User: The target is Orf81, a protein from Enterobacterales, and the binder is a nanobody.

Target sequence: MLSLIPHENSQISRSAITPYFNYEKAVALRRMALKAGASLPRYLLAPEITVLLDYLPDLRQRLLFDTLWNTGARINECLVLTPGDFELDGAGPFVTLKTLKQRHRGPGRPENGEALKRIVPLSDPAYVRRLQEYAATMKITRRKPLWPMKSDDTARNWLKAAVQRAERDGVTFTIPITPHTFRHSFAMHLLQNGLPFKVLQAYMGHQDTKSTEIYTRIFALDVGHQYGVRFSMDTLDARALLLP

Starting nanobody: QVQLVESGGGVVQTGDSLMLSCTVSGHTSGIITDGWFRQTPRKQREFVAAISVTGAILIYGNSVKGRFTVSRDNAKNMVYLRMNSLKPEDTAVYFCAVSFEDFKDAREPEEYNYWGQGTQVTVSS

The two are predicted to dock like this:
Amino acid sequence: MLSLIPHENSQISRSAITPYFNYEKAVALRRMALKAGASLPRYLLAPEITVLLDYLPDLRQRLLFDTLWNTGARINECLVLTPGDFELDGAGPFVTLKTLKQRHRGPGRPENGEALKRIVPLSDPAYVRRLQEYAATMKITRRKPLWPMKSDDTARNWLKAAVQRAERDGVTFTIPITPHTFRHSFAMHLLQNGLPFKVLQAYMGHQDTKSTEIYTRIFALDVGHQYGVRFSMDTLDARALLLP
Amino acid sequence: QVQLVESGGGVVQTGDSLMLSCTVSGHTSGIITDGWFRQTPRKQREFVAAISVTGAILIYGNSVKGRFTVSRDNAKNMVYLRMNSLKPEDTAVYFCAVSFEDFKDAREPEEYNYWGQGTQVTVSS
């Protein structure tokens, strides 16, 4: 009986980010960059992240890395997040990330401790729902950190344990899996989906162009091919267009 | 659309090694997973191994874990299954397959869209 109902698998929602994810294109791009001699960050594609997240055993652990995947945050930026850092109303959810490493202090007192801030949209409604459920279930108030650890060692240990569980299940990752893997994967995912480079630079919190250059080398050929600009024209067609 | 051709099967002795190859051709755009399955006459098709199209994830069935290795050669569009320490229980027809679906269910034969014809592996006592 249920087999006569239209497939609900077509409910795989399109991302708010257009164009749509194309796994084959992402793999081809990675292959071309390696052939051209580019030095690549270690990253996973969206289906591979999905498998990895499934090996994290509880809501708290899973949401931490789900957040790194959806925001591109550095692990230490993520660990200080509170529900108050998220604006989840309506059509435009986002998170505010803070970076405390940007100090240009000469002799004397440190400058004002105000963090550099950046806004990253949260365009995946399923992630927003999981975040809301987590905060409600764990009764986390607006000013309290979403996760209880004080350092990234616990997060690294959770991830190492997840990889070990995967290995016991016969699933092996051929690249190092660290919290930074999620940030690299976020960047690659957005670029592959057509996010402009300057926008990515803003989401990543890169203060200079050099930090984001590694991604540019991967995508130059892909962007050119996506536009498909043709320079050749049939001579008869050209003459027909030019004659009154 | 996609065509898969297995090769490298044959008759070997217990303890031997063998390498199967799968040539993938046609409209390969959108392939997410390359998988290996095997079948004996009286059993359901058994999952052997899978590799993501990037090579970043490898998945092995419990009965072959530690003995078999799956790999890809992207330049040749080929997928390999190296089988070490072969046992009589490994005797089967081996199939390669590709999936355009979610990598999460790579163990399930129903998730694979195209299949090869199969190659026989026979392990003698």

What is the site like?

Advisor: It is mostly helical, with adjoining loops and a short strand, and it mixes hydrophobic and charged side chains. Every structure and binding effect discussed here comes from computation, not measurement. Residues are numbered sequentially along each chain, without an antibody scheme.

User: Each round is compared with the incumbent, the best design so far. What does the swap Ile57Val do in the binder's CDR2?

Advisor: Predicted binding is reduced, so the starting design stays. Valine keeps the branched shape with one carbon fewer. Neither design has a reliable placement on the target, so contacts cannot explain the difference.

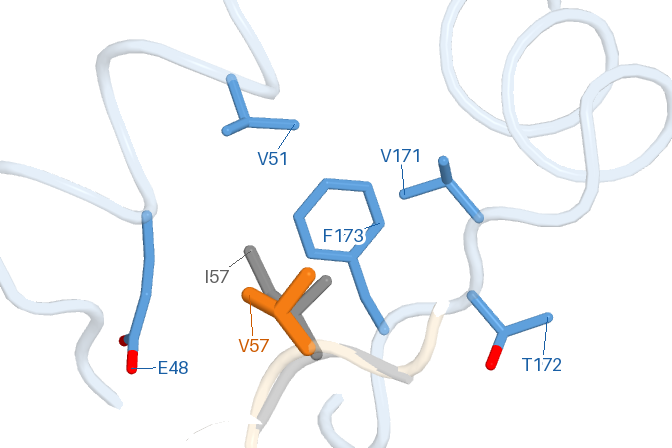
Ile57Val, with the old side chain in gray, the new one in orange, and target residues including Glu48, Val51 and Phe173 in blue. These views use one predicted model apiece and draw its polar contacts as dashes; the text follows the consensus of the predictions, so the two can differ.

User: What about Leu58Val next door?

Advisor: It is predicted to bind worse and is dropped. The side chain becomes shorter and branches nearer the backbone, but again there is no dependable complex to interpret.

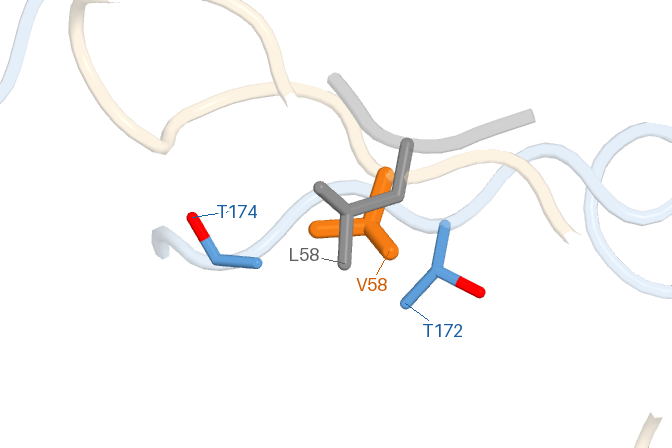
Leu58Val beside target Thr172 and Thr174.

User: And Val53Ile, also in CDR2?

Advisor: Predicted binding is improved, making this the incumbent. The nanobody now takes a well-defined position, with Ile53 against target Phe21 and Tyr23. The extra carbon plausibly helps it reach these aromatic rings and bury more nonpolar surface.

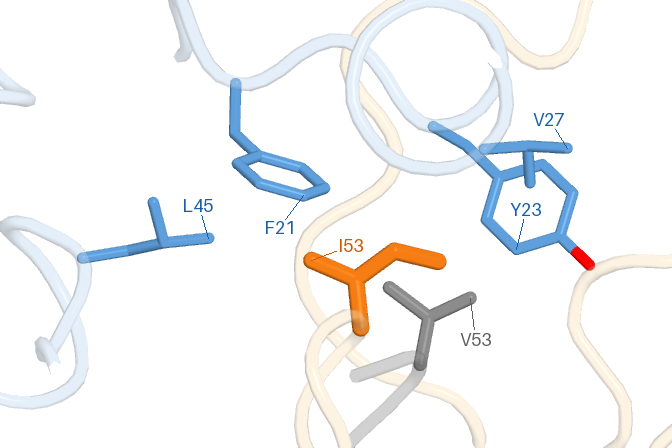
Val53Ile among target Phe21, Tyr23, Val27 and Leu45.

User: How do Ile32Leu in CDR1 and Thr54Val in CDR2 fare together?

Advisor: The pair is less likely to bind, by the model, and is not kept. In the incumbent, Ile32 rests on target Pro47, while Thr54 touches target Leu45 and hydrogen bonds to Glu48. The variant has no reliable placement. Valine resembles threonine in shape but lacks the hydroxyl, so losing that bond is a possible cause, as is the shifted branching at 32.

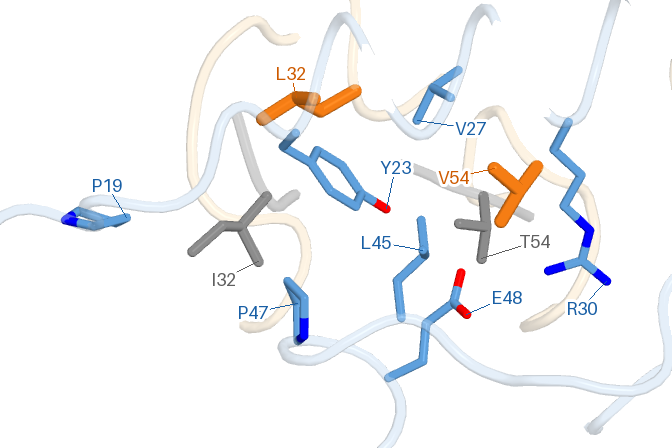
Ile32Leu and Thr54Val near target Tyr23, Leu45, Pro47 and Glu48.

User: What happens with Lys104Arg in CDR3?

Advisor: Predicted binding is greatly reduced, and lysine stays. Lys104 lies against target Thr50, Val51 and Asp54, forming a salt bridge with the aspartate. With arginine, the model cannot settle on a complex. The positive charge is preserved, which suggests that the larger, flat guanidinium group fits this spot poorly.

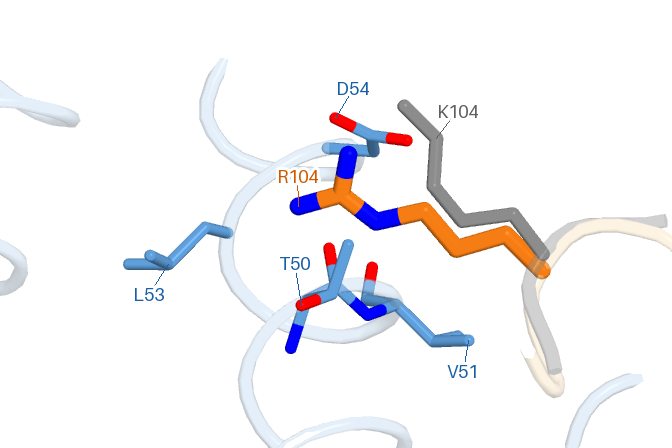
Lys104Arg overlaid on the earlier design's pose, with target Thr50, Val51 and Asp54.

User: And Phe103Leu with Glu111Ser, both in CDR3?

Advisor: This design is predicted to bind far better, and both swaps carry forward. Phe103 touches target Pro47 and Val51; Leu103 keeps both and adds Glu48. Binder position 111 makes no lasting contact before or after.

Elsewhere, the backbone of binder Ser29 gains a hydrogen bond to target Glu24, and binder Ile32 and Ile53 gain packing against target Tyr23 and Val27, respectively. Binder Lys104 loses touch with target Thr50. The smaller leucine may let the loops seat more closely, but this round does not separate its effect from removing the charge at 111.

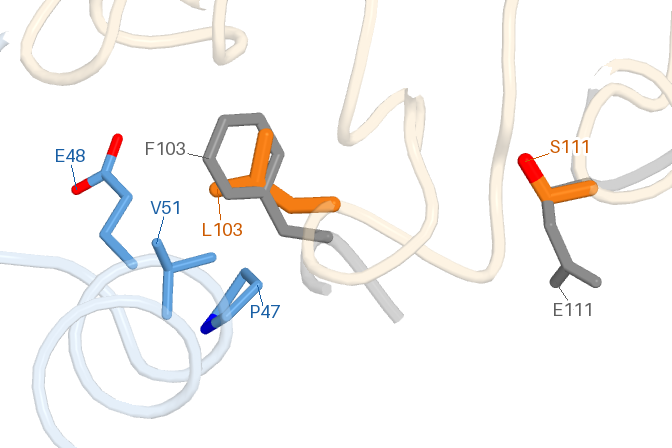
Phe103Leu and Glu111Ser, with target Pro47, Glu48 and Val51.

User: What does Thr28Glu do in CDR1?

Advisor: It improves predicted binding and joins the incumbent. Thr28 hydrogen bonds to target Glu24, whereas Glu28 only grazes it. Trading a hydrogen bond for a nearby like charge would ordinarily look unfavorable, so the contacts do not explain this gain.

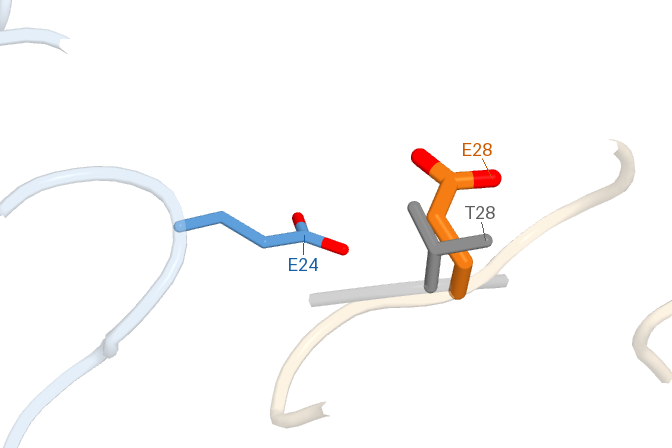
Thr28Glu beside target Glu24.

User: Back in CDR2, how about Ile53Gly?

Advisor: The variant is predicted to bind worse, so isoleucine remains. In the incumbent, Ile53 leans on target Val27; glycine, with no side chain, holds no persistent contact. Together with the earlier gain over valine, this suggests that position 53 needs enough hydrophobic bulk to reach the target helix.

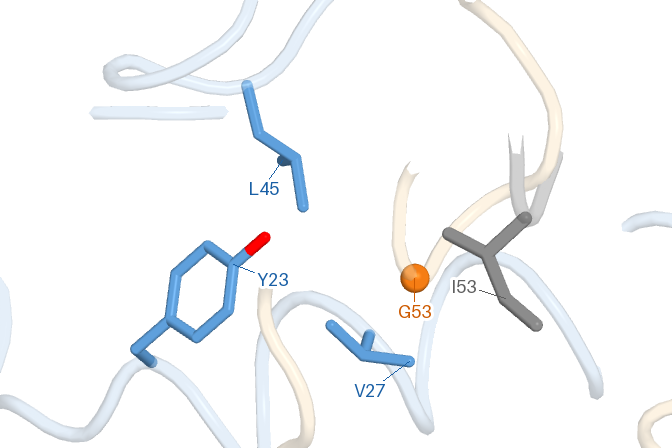
Ile53Gly near target Tyr23, Val27 and Leu45.

User: What comes of combining Leu58Asp in CDR2 with Leu103Val in CDR3?

Advisor: Predicted binding is sharply reduced, and both leucines stay. Binder Leu58 shares a backbone hydrogen bond with target Thr172 and sits against Thr174, while binder Leu103 covers target Pro47, Glu48 and Val51. The variant has no dependable placement. Aspartate could still make the backbone bond, but its charge may be costly to bury, and valine may be too short at 103. Either or both could be responsible.

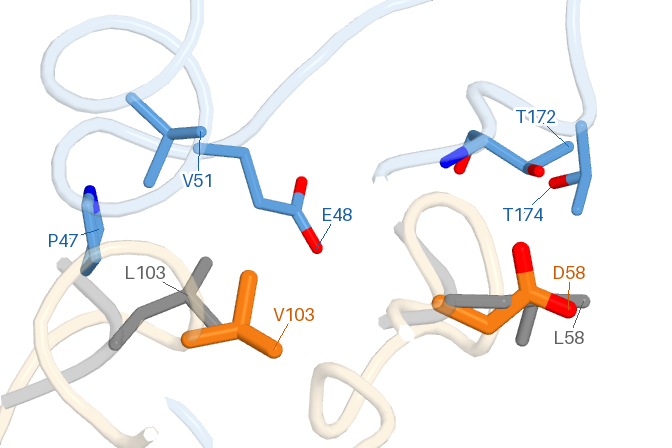
Leu58Asp and Leu103Val overlaid on the earlier design's pose, with target Pro47, Glu48, Val51, Thr172 and Thr174.

User: And Ile32Tyr with Thr54Trp?

Advisor: By the model, this design is far less likely to bind, and it is dropped. The incumbent's Ile32 meets target Tyr23 and Pro47. Its Thr54 nestles against target Val27, Leu45 and Glu48, hydrogen bonding to the glutamate. With the two aromatics, no convincing complex emerges. The rings may crowd a close-fitting surface, and tryptophan also removes the hydroxyl at 54, though neither swap can be blamed alone.

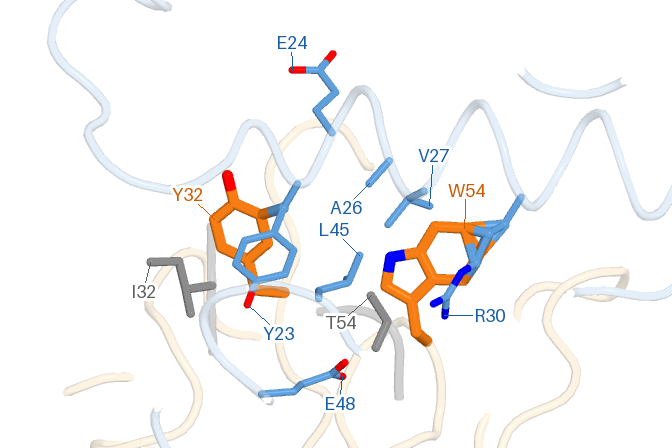
Ile32Tyr and Thr54Trp among target Tyr23, Val27, Leu45 and Glu48.

User: How does Lys104Asn fare?

Advisor: It is predicted to bind much worse, so the incumbent holds. Lys104 packs and forms a salt bridge with target Asp54, whereas the shorter, neutral asparagine leaves the nanobody without a reliable position. Since arginine also loses, this spot seems to favor lysine's charge and slender reach together.

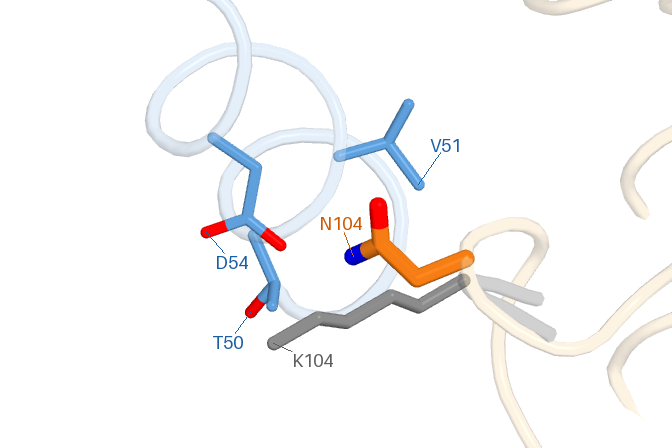
Lys104Asn overlaid on the earlier design's pose, with target Thr50, Val51 and Asp54.

User: What about Ile57Val again, now with Glu101Arg in CDR3?

Advisor: Predicted binding is improved, and both swaps are kept. Ile57 contacts target Glu48, Val51 and Phe173; Val57 retains Glu48 and Phe173 but gives up Val51. Neither residue at binder position 101 touches the target consistently, so contacts do not account for the gain.

The charge reversal might suit the site's acidic residues from a distance. However, the earlier loss with Ile57Val alone comes from a different background, so it does not prove that Arg101 deserves the credit.

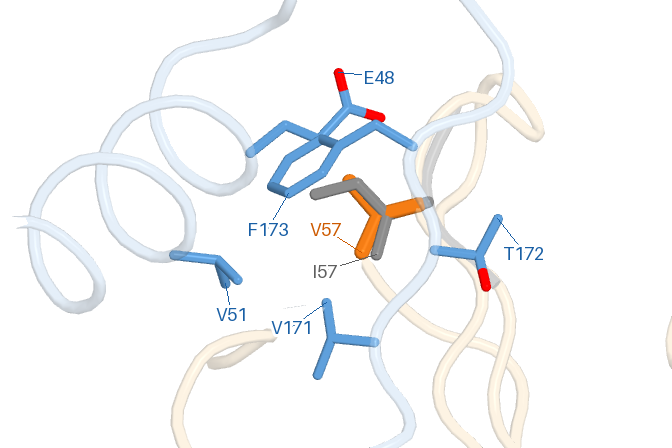
Ile57Val near target Glu48, Val51 and Phe173.

User: What do Thr54Ile and Val57His do together?

Advisor: They greatly reduce predicted binding and are discarded. The incumbent has Thr54 hydrogen bonded to target Glu48, and Val57 against that glutamate and target Phe173; the variant cannot be placed with confidence. Isoleucine adds bulk and removes the hydroxyl, while histidine brings a polar ring to a packing position. Either could disturb the fit around Glu48.

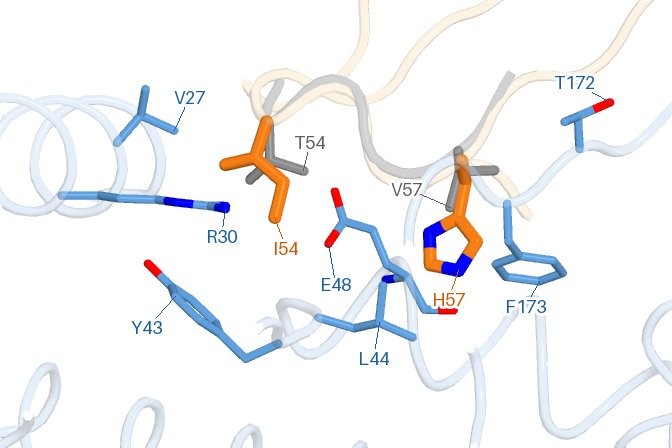
Thr54Ile and Val57His overlaid on the earlier design's pose, with target Val27, Glu48 and Phe173.

User: And Thr54Tyr with Val57Thr?

Advisor: This pair is predicted to bind far worse, leaving the incumbent in place. The same contacts around target Glu48 are at stake, and again no dependable complex forms. Tyrosine has a hydroxyl, but probably carries it too far out to stand in for Thr54. Threonine at 57 keeps valine's shape while adding polarity beside target Phe173. Their separate effects are unknown.

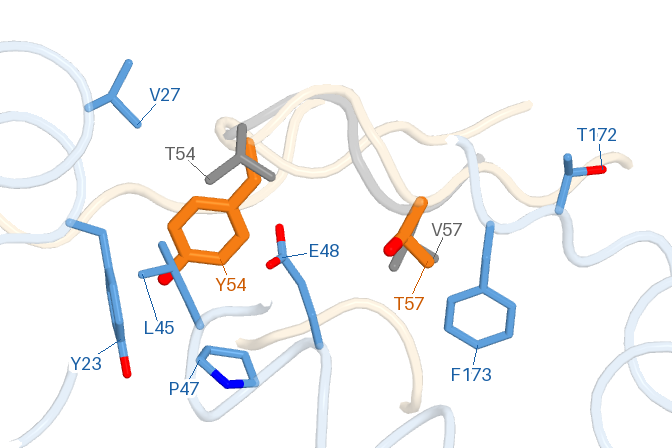
Thr54Tyr and Val57Thr overlaid on the earlier design's pose, with target Val27, Leu45, Glu48 and Phe173.

User: Which design is best overall?

Advisor: The incumbent carrying Thr28Glu, Val53Ile, Ile57Val, Glu101Arg, Phe103Leu and Glu111Ser. It is predicted to bind far better than the start, with a confidently modelled interface.

Final nanobody: QVQLVESGGGVVQTGDSLMLSCTVSGHESGIITDGWFRQTPRKQREFVAAISITGAVLIYGNSVKGRFTVSRDNAKNMVYLRMNSLKPEDTAVYFCAVSFRDLKDAREPESYNYWGQGTQVTVSS

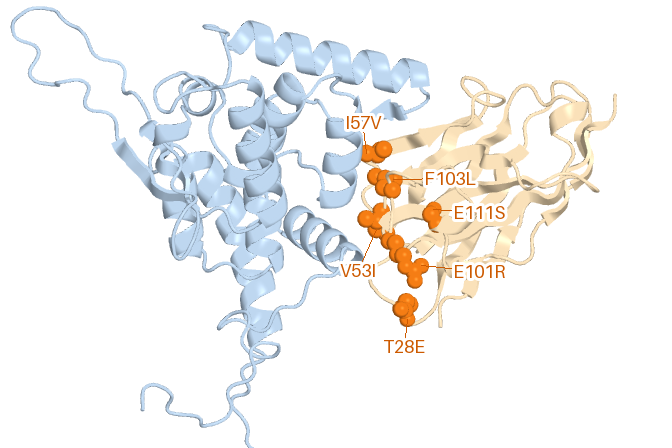
The whole final complex, with the target in pale blue, the binder in pale orange and the side chains that differ from the start as orange spheres.

User: So what does this target want from a binder?

Advisor: The predictions favor an interface centered on CDR2. Binder Ala56, Leu58 and framework Tyr60 pair backbone to backbone with target Thr174, Thr172 and Gly170, respectively. Small hydroxyl side chains, binder Ser52 and Thr54, hydrogen bond to target Glu48. In CDR3, Lys104 and Arg107 form salt bridges with target Asp54 and Asp169.

Around these, the predictions favor medium-sized aliphatic side chains on the binder: Ile32 on target Tyr23 and Pro47, Ile53 on target Glu24 and Val27, Val57 on target Phe173, Leu58 on target Thr174, and Leu103 on target Pro47 and Val51.

They disfavor shrinking Ile53 or exchanging Lys104 for asparagine or even arginine. Every design replacing Thr54 also loses, as do those with leucine or tyrosine at 32, polar residues at 57, aspartate at 58 or valine at 103, although these warnings come from paired swaps. Overall, the model favors compact hydrophobic packing, small hydrogen bond donors at target Glu48, and a lysine facing target Asp54.